A tyrosine in a loop of the dynein light chain from Panagrolaimus davidi marks the site studied here, lying between the end of a helix and a cluster of glutamates. The binder is a nanobody, numbered sequentially along its chain. All structures and binding effects described are computed rather than measured.

The target sequence is: MPKLYKLSEVRDGANAMSNGAKTQMSGEKFESAVRIIFEAIKIHSYPEEREWLEMCSRIRNEMKKLYPGSWHCIAYETKFYSIVESTSGDYMTVKLDDLYIELFRSH

The starting nanobody is: QVQLVESGGGLVQAGDSLRLSCAASGRTFDLSTLGWFRQAPGKERERVASIKLKYDRIDYADSVKGRFTISRDNAKRTLYLQMNTLKPEDTAVYYCAAKNKTGDVYWGQGTQVTVSS

Modelled complex:
Amino acid sequence: MPKLYKLSEVRDGANAMSNGAKTQMSGEKFESAVRIIFEAIKIHSYPEEREWLEMCSRIRNEMKKLYPGSWHCIAYETKFYSIVESTSGDYMTVKLDDLYIELFRSH
Amino acid sequence: QVQLVESGGGLVQAGDSLRLSCAASGRTFDLSTLGWFRQAPGKERERVASIKLKYDRIDYADSVKGRFTISRDNAKRTLYLQMNTLKPEDTAVYYCAAKNKTGDVYWGQGTQVTVSS
């Protein structure tokens, strides 16, 4: 069964450096993103598999409700490297064991 | 809180059919997914079939496609698993599961299905 995480573990994962990248979000935006990711993982980790597309879609859509713009969410379980351009302070990377989530706003 | 109670398990011969039932009670209108899982001795629990209640999207494990059918009766708050052409490999404890819209998962106690060759 796919692992679930506590809110505190998601927060710690968002504060960690992941694949050479570091979270830029701070304050209320950071805490909102952490909570949204926590809830999406819980809702979309069906007992023996993750619903990957639904999970990413929820994260993106919930962020957009709070912070209008063009949001993007990428999730994966194998080490992966990416370079993205985000609006200032609108990038988050989360590492939870082998689960990686990137979240950013481009506009 | 949701309570789930399975019934309909038993001992059958290969090729037989069996129908499992799962009666749900409690806060059942907040559910998003219903499913059947099974666990054979010495193996991990695996999904057999599931229904996502929004649009009634159904998924089956490859090992049971064409032989098993998941269904539900909303008026009776009951989930079913019709198991046709049973094989010894289908021998397991079968569990009913429900997930609510906030991701909480509830399990039944399980019902034994034994298929003799």

In the starting model, binder residues Thr33, Phe37, Ser50 and Lys99 surround that tyrosine, Tyr46, while Trp107 rests against target Pro47. The binder's Arg47 and Lys52 pair with the glutamates, and its Asp104 with target Lys42. Each mutant is made from the baseline, the best design up to that point.

When Lys52 to Ala and Gly103 to Val are introduced into the starting design, predicted binding is greatly weakened. Alanine in CDR2 cannot keep the salt bridge to target Glu51, and valine adds bulk where CDR3 grazes target Lys42 and Ile43. No reliable pose emerges, and either mutation could be responsible.

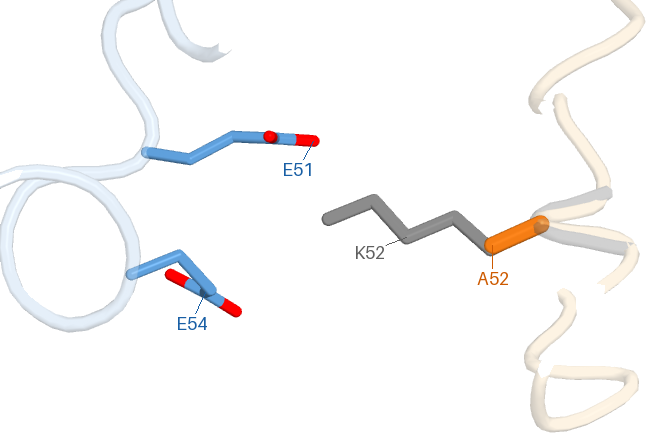
Lys52 to Ala, overlaid on the earlier pose near target Glu51 and Glu54, with the old side chain gray, the new one orange and target residues blue. These views use one predicted model apiece and draw its polar contacts as dashes; the discussion ignores those that don't recur across predictions.

Predicted affinity following Thr33 to Tyr, Ser50 to Lys and Arg57 to Gln turns out higher. In CDR1, Thr33 touches only target Tyr46, whereas tyrosine extends across Pro47 and Glu48 and hydrogen-bonds to the latter. Binder Lys50 trades serine's contact with Tyr46 for salt bridges to target Glu48 and Glu49, while position 57 makes no lasting contact either way. Target Tyr46 also loses binder Phe37 and gains Lys52, whose packing shifts away from Glu51. All three mutations enter the baseline, their separate contributions unresolved.

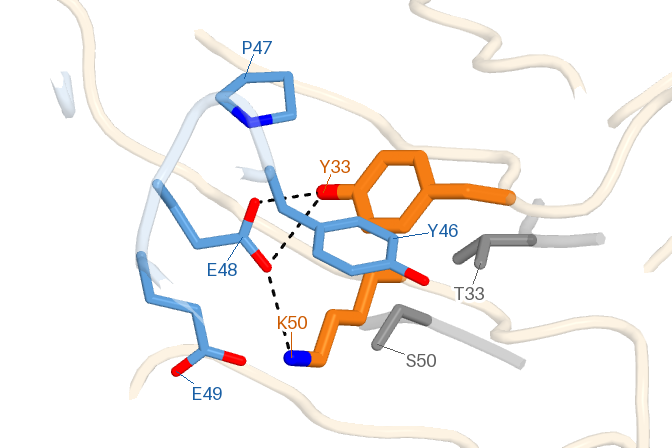
Thr33 to Tyr and Ser50 to Lys, with target Tyr46, Pro47, Glu48 and Glu49.

With Lys99 to Ile applied, binding is expected to fall sharply. This CDR3 lysine lies against target Tyr46 and hydrogen-bonds to the backbone of Lys42, Ile43 and Ser45. Its amine probably caps the carbonyls exposed at the helix end, which isoleucine cannot do, and the mutant has no dependable pose.

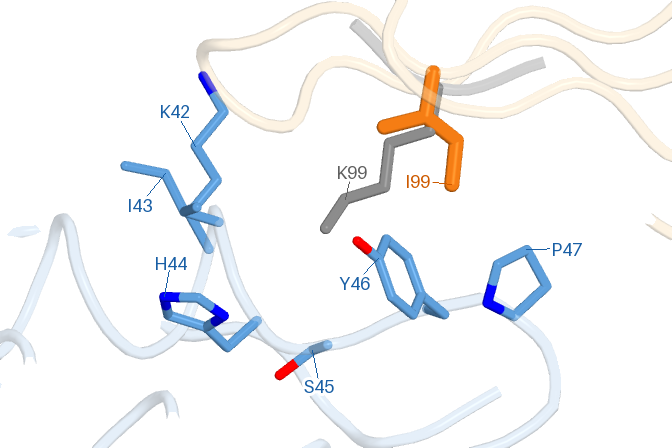
Lys99 to Ile, with target residues Lys42 through Pro47.

When Tyr33 to Ile and Thr102 to Ile are introduced, modelled binding is much weaker and the complex becomes uncertain. Position 33 loses the ring and hydroxyl that engage target Tyr46 through Glu48. That seems the likelier cause, since binder Thr102 only brushes the helix, but the two are not separated.

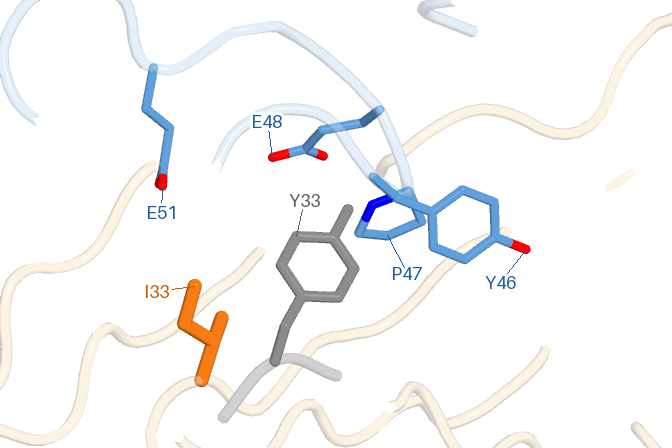
Tyr33 to Ile, with target Tyr46, Pro47, Glu48 and Glu51.

Computed affinity following Tyr33 to Ile and Lys52 to Ala is far lower. Besides the tyrosine, the binder gives up a lysine that leans on target Tyr46 and bridges to Glu49 and Glu51. Removing both polar partners of the acidic loop may explain why no convincing pose remains.

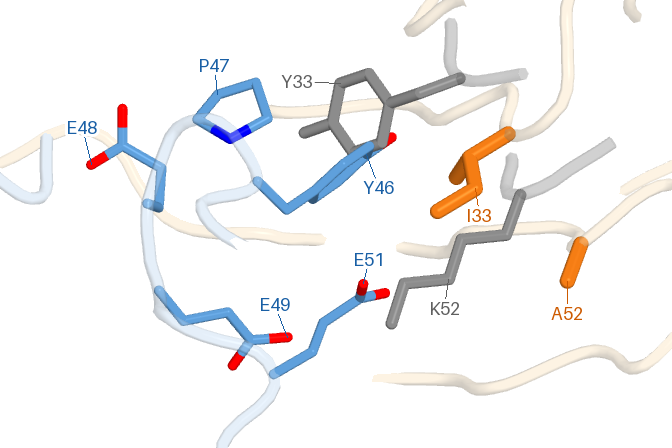
Tyr33 to Ile and Lys52 to Ala, with target Tyr46 through Glu49 and Glu51.

With Asp104 to Gly applied, predicted binding is reduced. The salt bridge from CDR3 to target Lys42 disappears, glycine makes no steady contact in its place, and binder Trp107 loses its contact with target Met1. The charge pair thus appears useful, although the modelled complex survives without it.

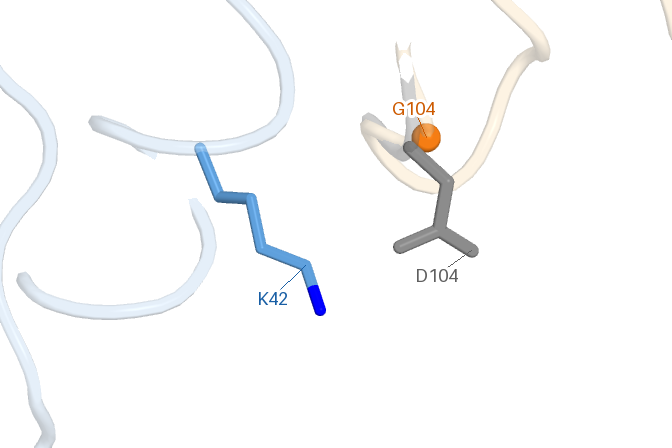
Asp104 to Gly, beside target Lys42.

Introducing Tyr33 to Phe and Thr102 to Glu weakens modelled binding. Phenylalanine retains target Tyr46 but loses the packing against Pro47 and Glu48 along with the hydrogen bond, and binder Trp107 again leaves target Met1. Glu102 remains as peripheral as the threonine, which points to the missing hydroxyl without excluding a cost from the added charge.

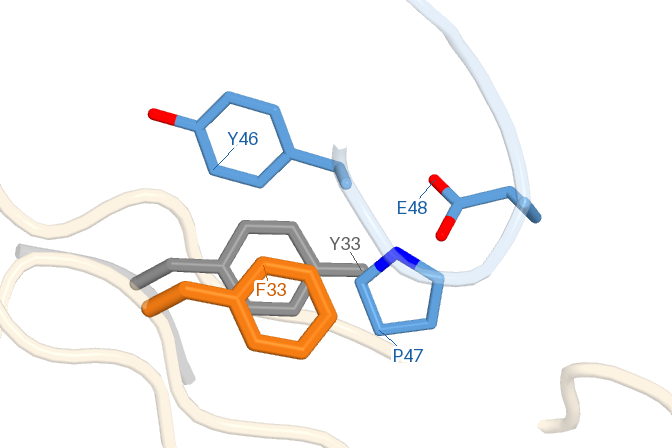
Tyr33 to Phe, with target Tyr46, Pro47 and Glu48.

Affinity following Gly103 to Leu and Asp104 to Phe is predicted to be far lower. The mutant, which cannot be placed reliably, lacks the acidic partner of target Lys42. Its two large hydrophobic side chains may also crowd the target helix.

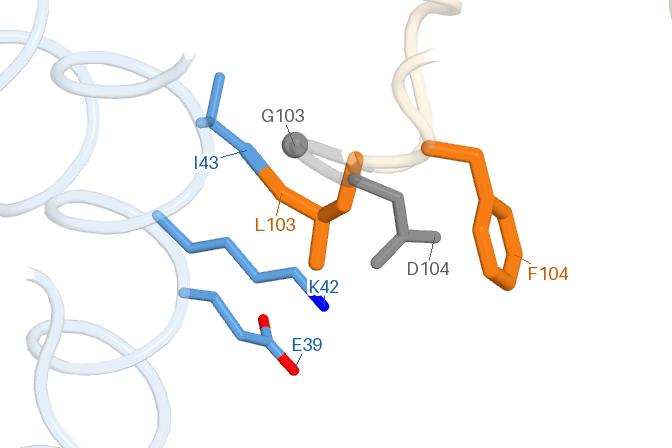
Gly103 to Leu and Asp104 to Phe, with target Glu39, Lys42 and Ile43.

With Tyr33 to Phe, Lys50 to Leu and Thr102 to Phe applied, expected binding is greatly reduced. The hydroxyl directed at target Glu48 and the charge paired with Glu48 and Glu49 vanish together, while a bulky ring arrives near the helix. Without a trustworthy pose, the loss cannot be apportioned.

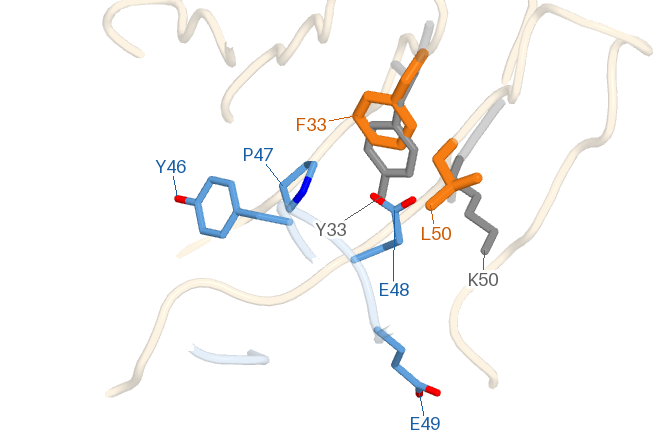
Tyr33 to Phe and Lys50 to Leu, with target Tyr46 through Glu49.

When Lys99 to Arg, Lys101 to His and Asp104 to Glu are introduced, predicted binding is severely weakened and no clear pose is found. The charges at binder positions 99 and 104 are conserved, so their contacts with the helix-end backbone and target Lys42 may depend on length and shape as well. Binder Lys101 only skims target Ile43, though its replacement could contribute.

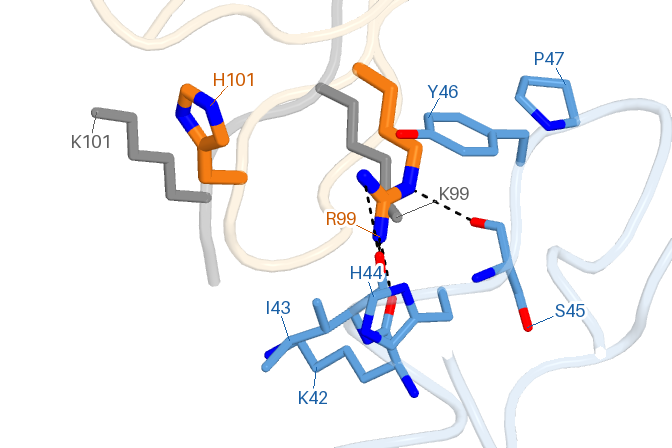
Lys99 to Arg and Lys101 to His, with target Lys42 through Pro47.

Modelled affinity following Tyr33 to Trp, Lys99 to Pro and Asp104 to Gln turns out much lower. The hydroxyl, amine and carboxylate that engage the target's loop and helix are all removed, and proline may distort CDR3. The mutant's placement is unresolved.

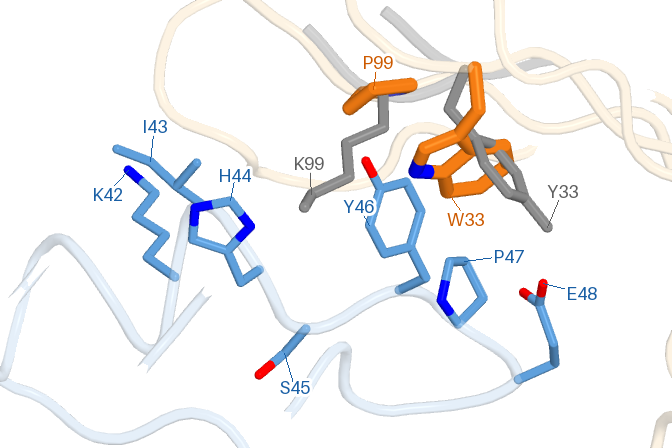
Tyr33 to Trp and Lys99 to Pro, overlaid on the earlier pose with target Lys42 through Glu48.

With Asp104 to Tyr applied alone, computed binding drops steeply. Glycine also removes the salt bridge to target Lys42, yet it leaves a credible pose and tyrosine does not. The comparison suggests an additional penalty for a bulky ring here.

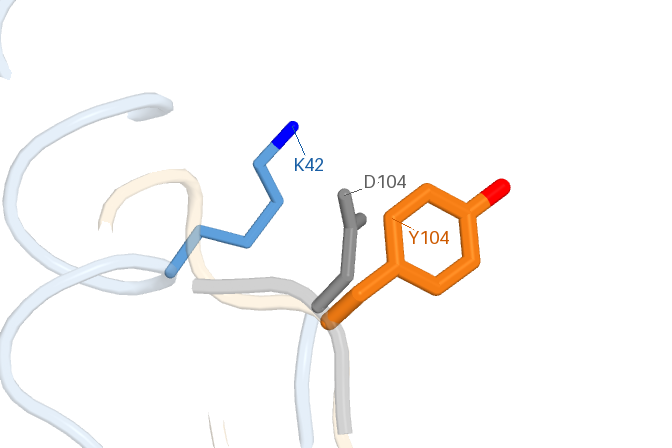
Asp104 to Tyr, beside target Lys42.

Introducing Tyr33 to Met, Lys99 to His and Thr102 to Phe greatly weakens predicted binding and leaves the pose in doubt. Methionine cannot reproduce the hydrogen bond to target Glu48, and histidine probably lacks lysine's reach to the helix-end carbonyls. The part played by binder Phe102 is unknown.

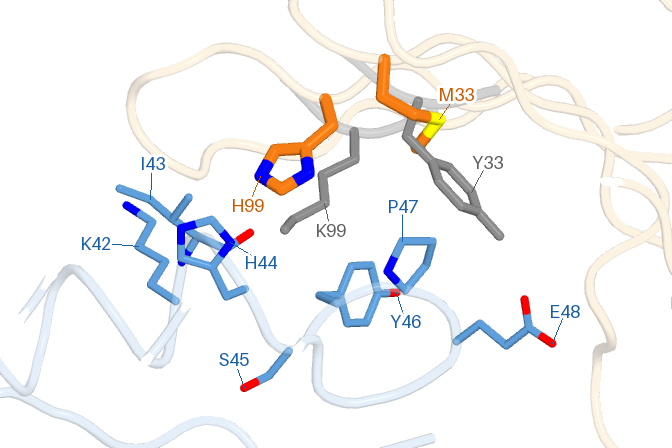
Lys99 to His and Tyr33 to Met, with target Lys42 through Glu48.

Expected affinity following Gly103 to Val and Asp104 to Ile is far lower, with no settled pose. The charge facing target Lys42 is again lost, and adjacent β-branched residues may prevent a CDR3 conformation that glycine allows.

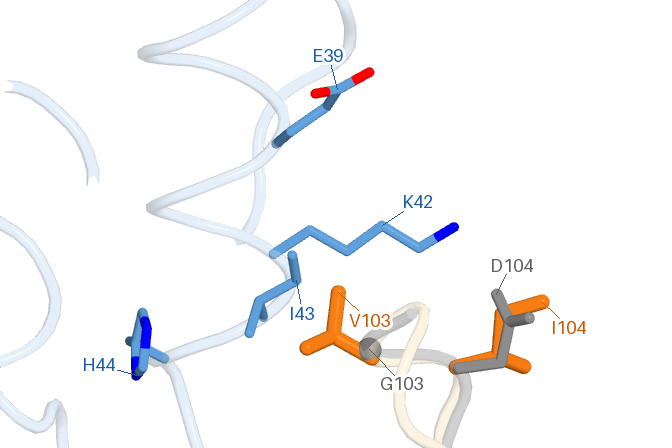
Gly103 to Val and Asp104 to Ile, overlaid on the earlier pose with target Glu39, Lys42, Ile43 and His44.

With Lys50 to Thr and Thr102 to Ser applied, predicted binding is enhanced, and both mutations join the baseline. Threonine surrenders the salt bridges to target Glu48 and Glu49 and merely grazes Glu48, while serine keeps the same faint contact with target Lys42 and Ile43. The contacts do not explain the gain, but the binder evidently can do without Lys50.

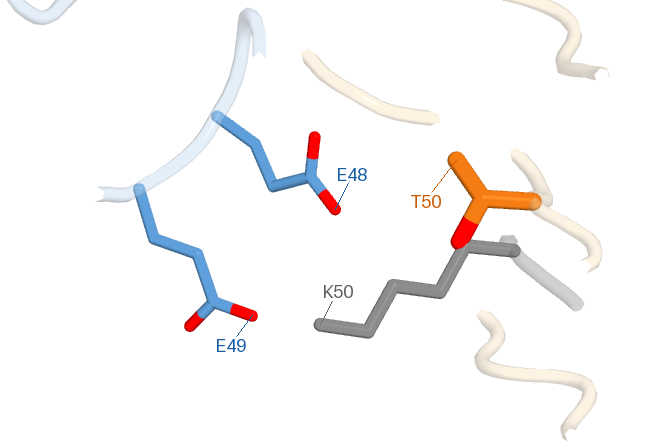
Lys50 to Thr, with target Glu48 and Glu49.

When Val105 to Leu is introduced into this baseline, modelled binding improves. Valine in CDR3 scarcely reaches target Pro47, whereas the longer leucine sits against its ring, plausibly burying more nonpolar surface. This single mutation is carried forward.

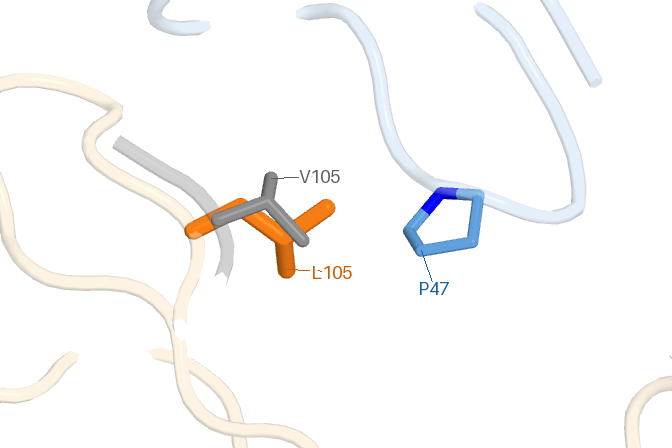
Val105 to Leu, beside target Pro47.

Predicted affinity following Tyr33 to Phe and Gly103 to Pro turns out far lower. The hydroxyl that bonds to target Glu48 is gone, and no reliable pose remains. Because an earlier Phe33 mutant keeps its pose, a rigid proline beside target Lys42 and Ile43 may add to the damage, although the backgrounds differ.

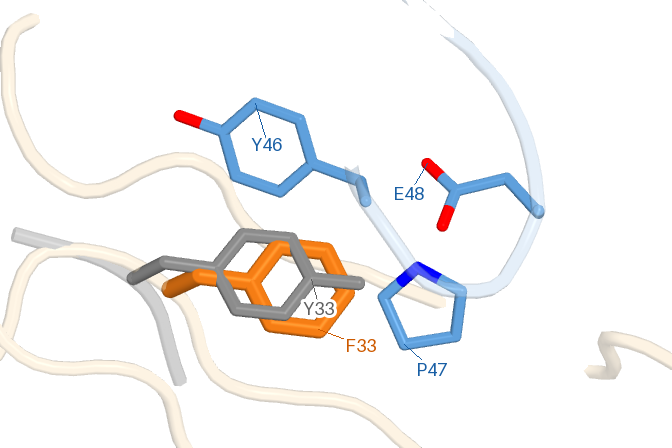
Tyr33 to Phe, near target Tyr46, Pro47 and Glu48.

The best design therefore carries Thr33 to Tyr, Ser50 to Thr, Arg57 to Gln, Thr102 to Ser and Val105 to Leu. It is predicted to bind far better than the starting nanobody, through a confidently modelled interface.

Its sequence is: QVQLVESGGGLVQAGDSLRLSCAASGRTFDLSYLGWFRQAPGKERERVATIKLKYDQIDYADSVKGRFTISRDNAKRTLYLQMNTLKPEDTAVYYCAAKNKSGDLYWGQGTQVTVSS

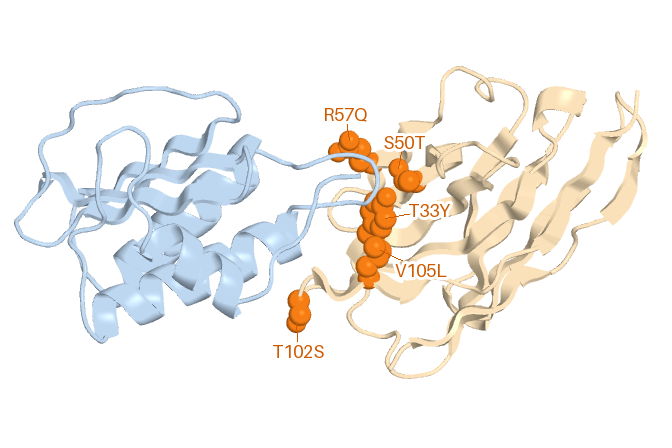
The whole final complex, with the target pale blue, the binder pale orange and side chains that differ from the start as orange spheres.

The predictions favor a binder that holds both the helix end and the loop after it. At the helix, they call for lysine at binder position 99 to meet the backbone carbonyls and aspartate at 104 to pair with target Lys42, each supported by single mutations. Along the loop, they favor leucine at 105 against target Pro47 and, on evidence from combined mutations, tyrosine at 33 to span target Tyr46 through Glu48 and lysine at 52 to pair with Glu49 and Glu51. The binder's framework residues Phe37, Arg45, Arg47 and Trp107 complete the packing around target Met1, Pro47 and Glu48, although their importance is untested.

Small polar residues suit binder positions 50 and 102, and extra salt bridges to the acidic loop do not necessarily raise predicted affinity. The changes to avoid are replacing Lys99, removing the hydroxyl of Tyr33 or the charge of Lys52, and putting an uncharged or bulky residue at 104. Gly103 is also best kept, since every mutant that replaces it fares much worse in the predictions, though never with that mutation alone.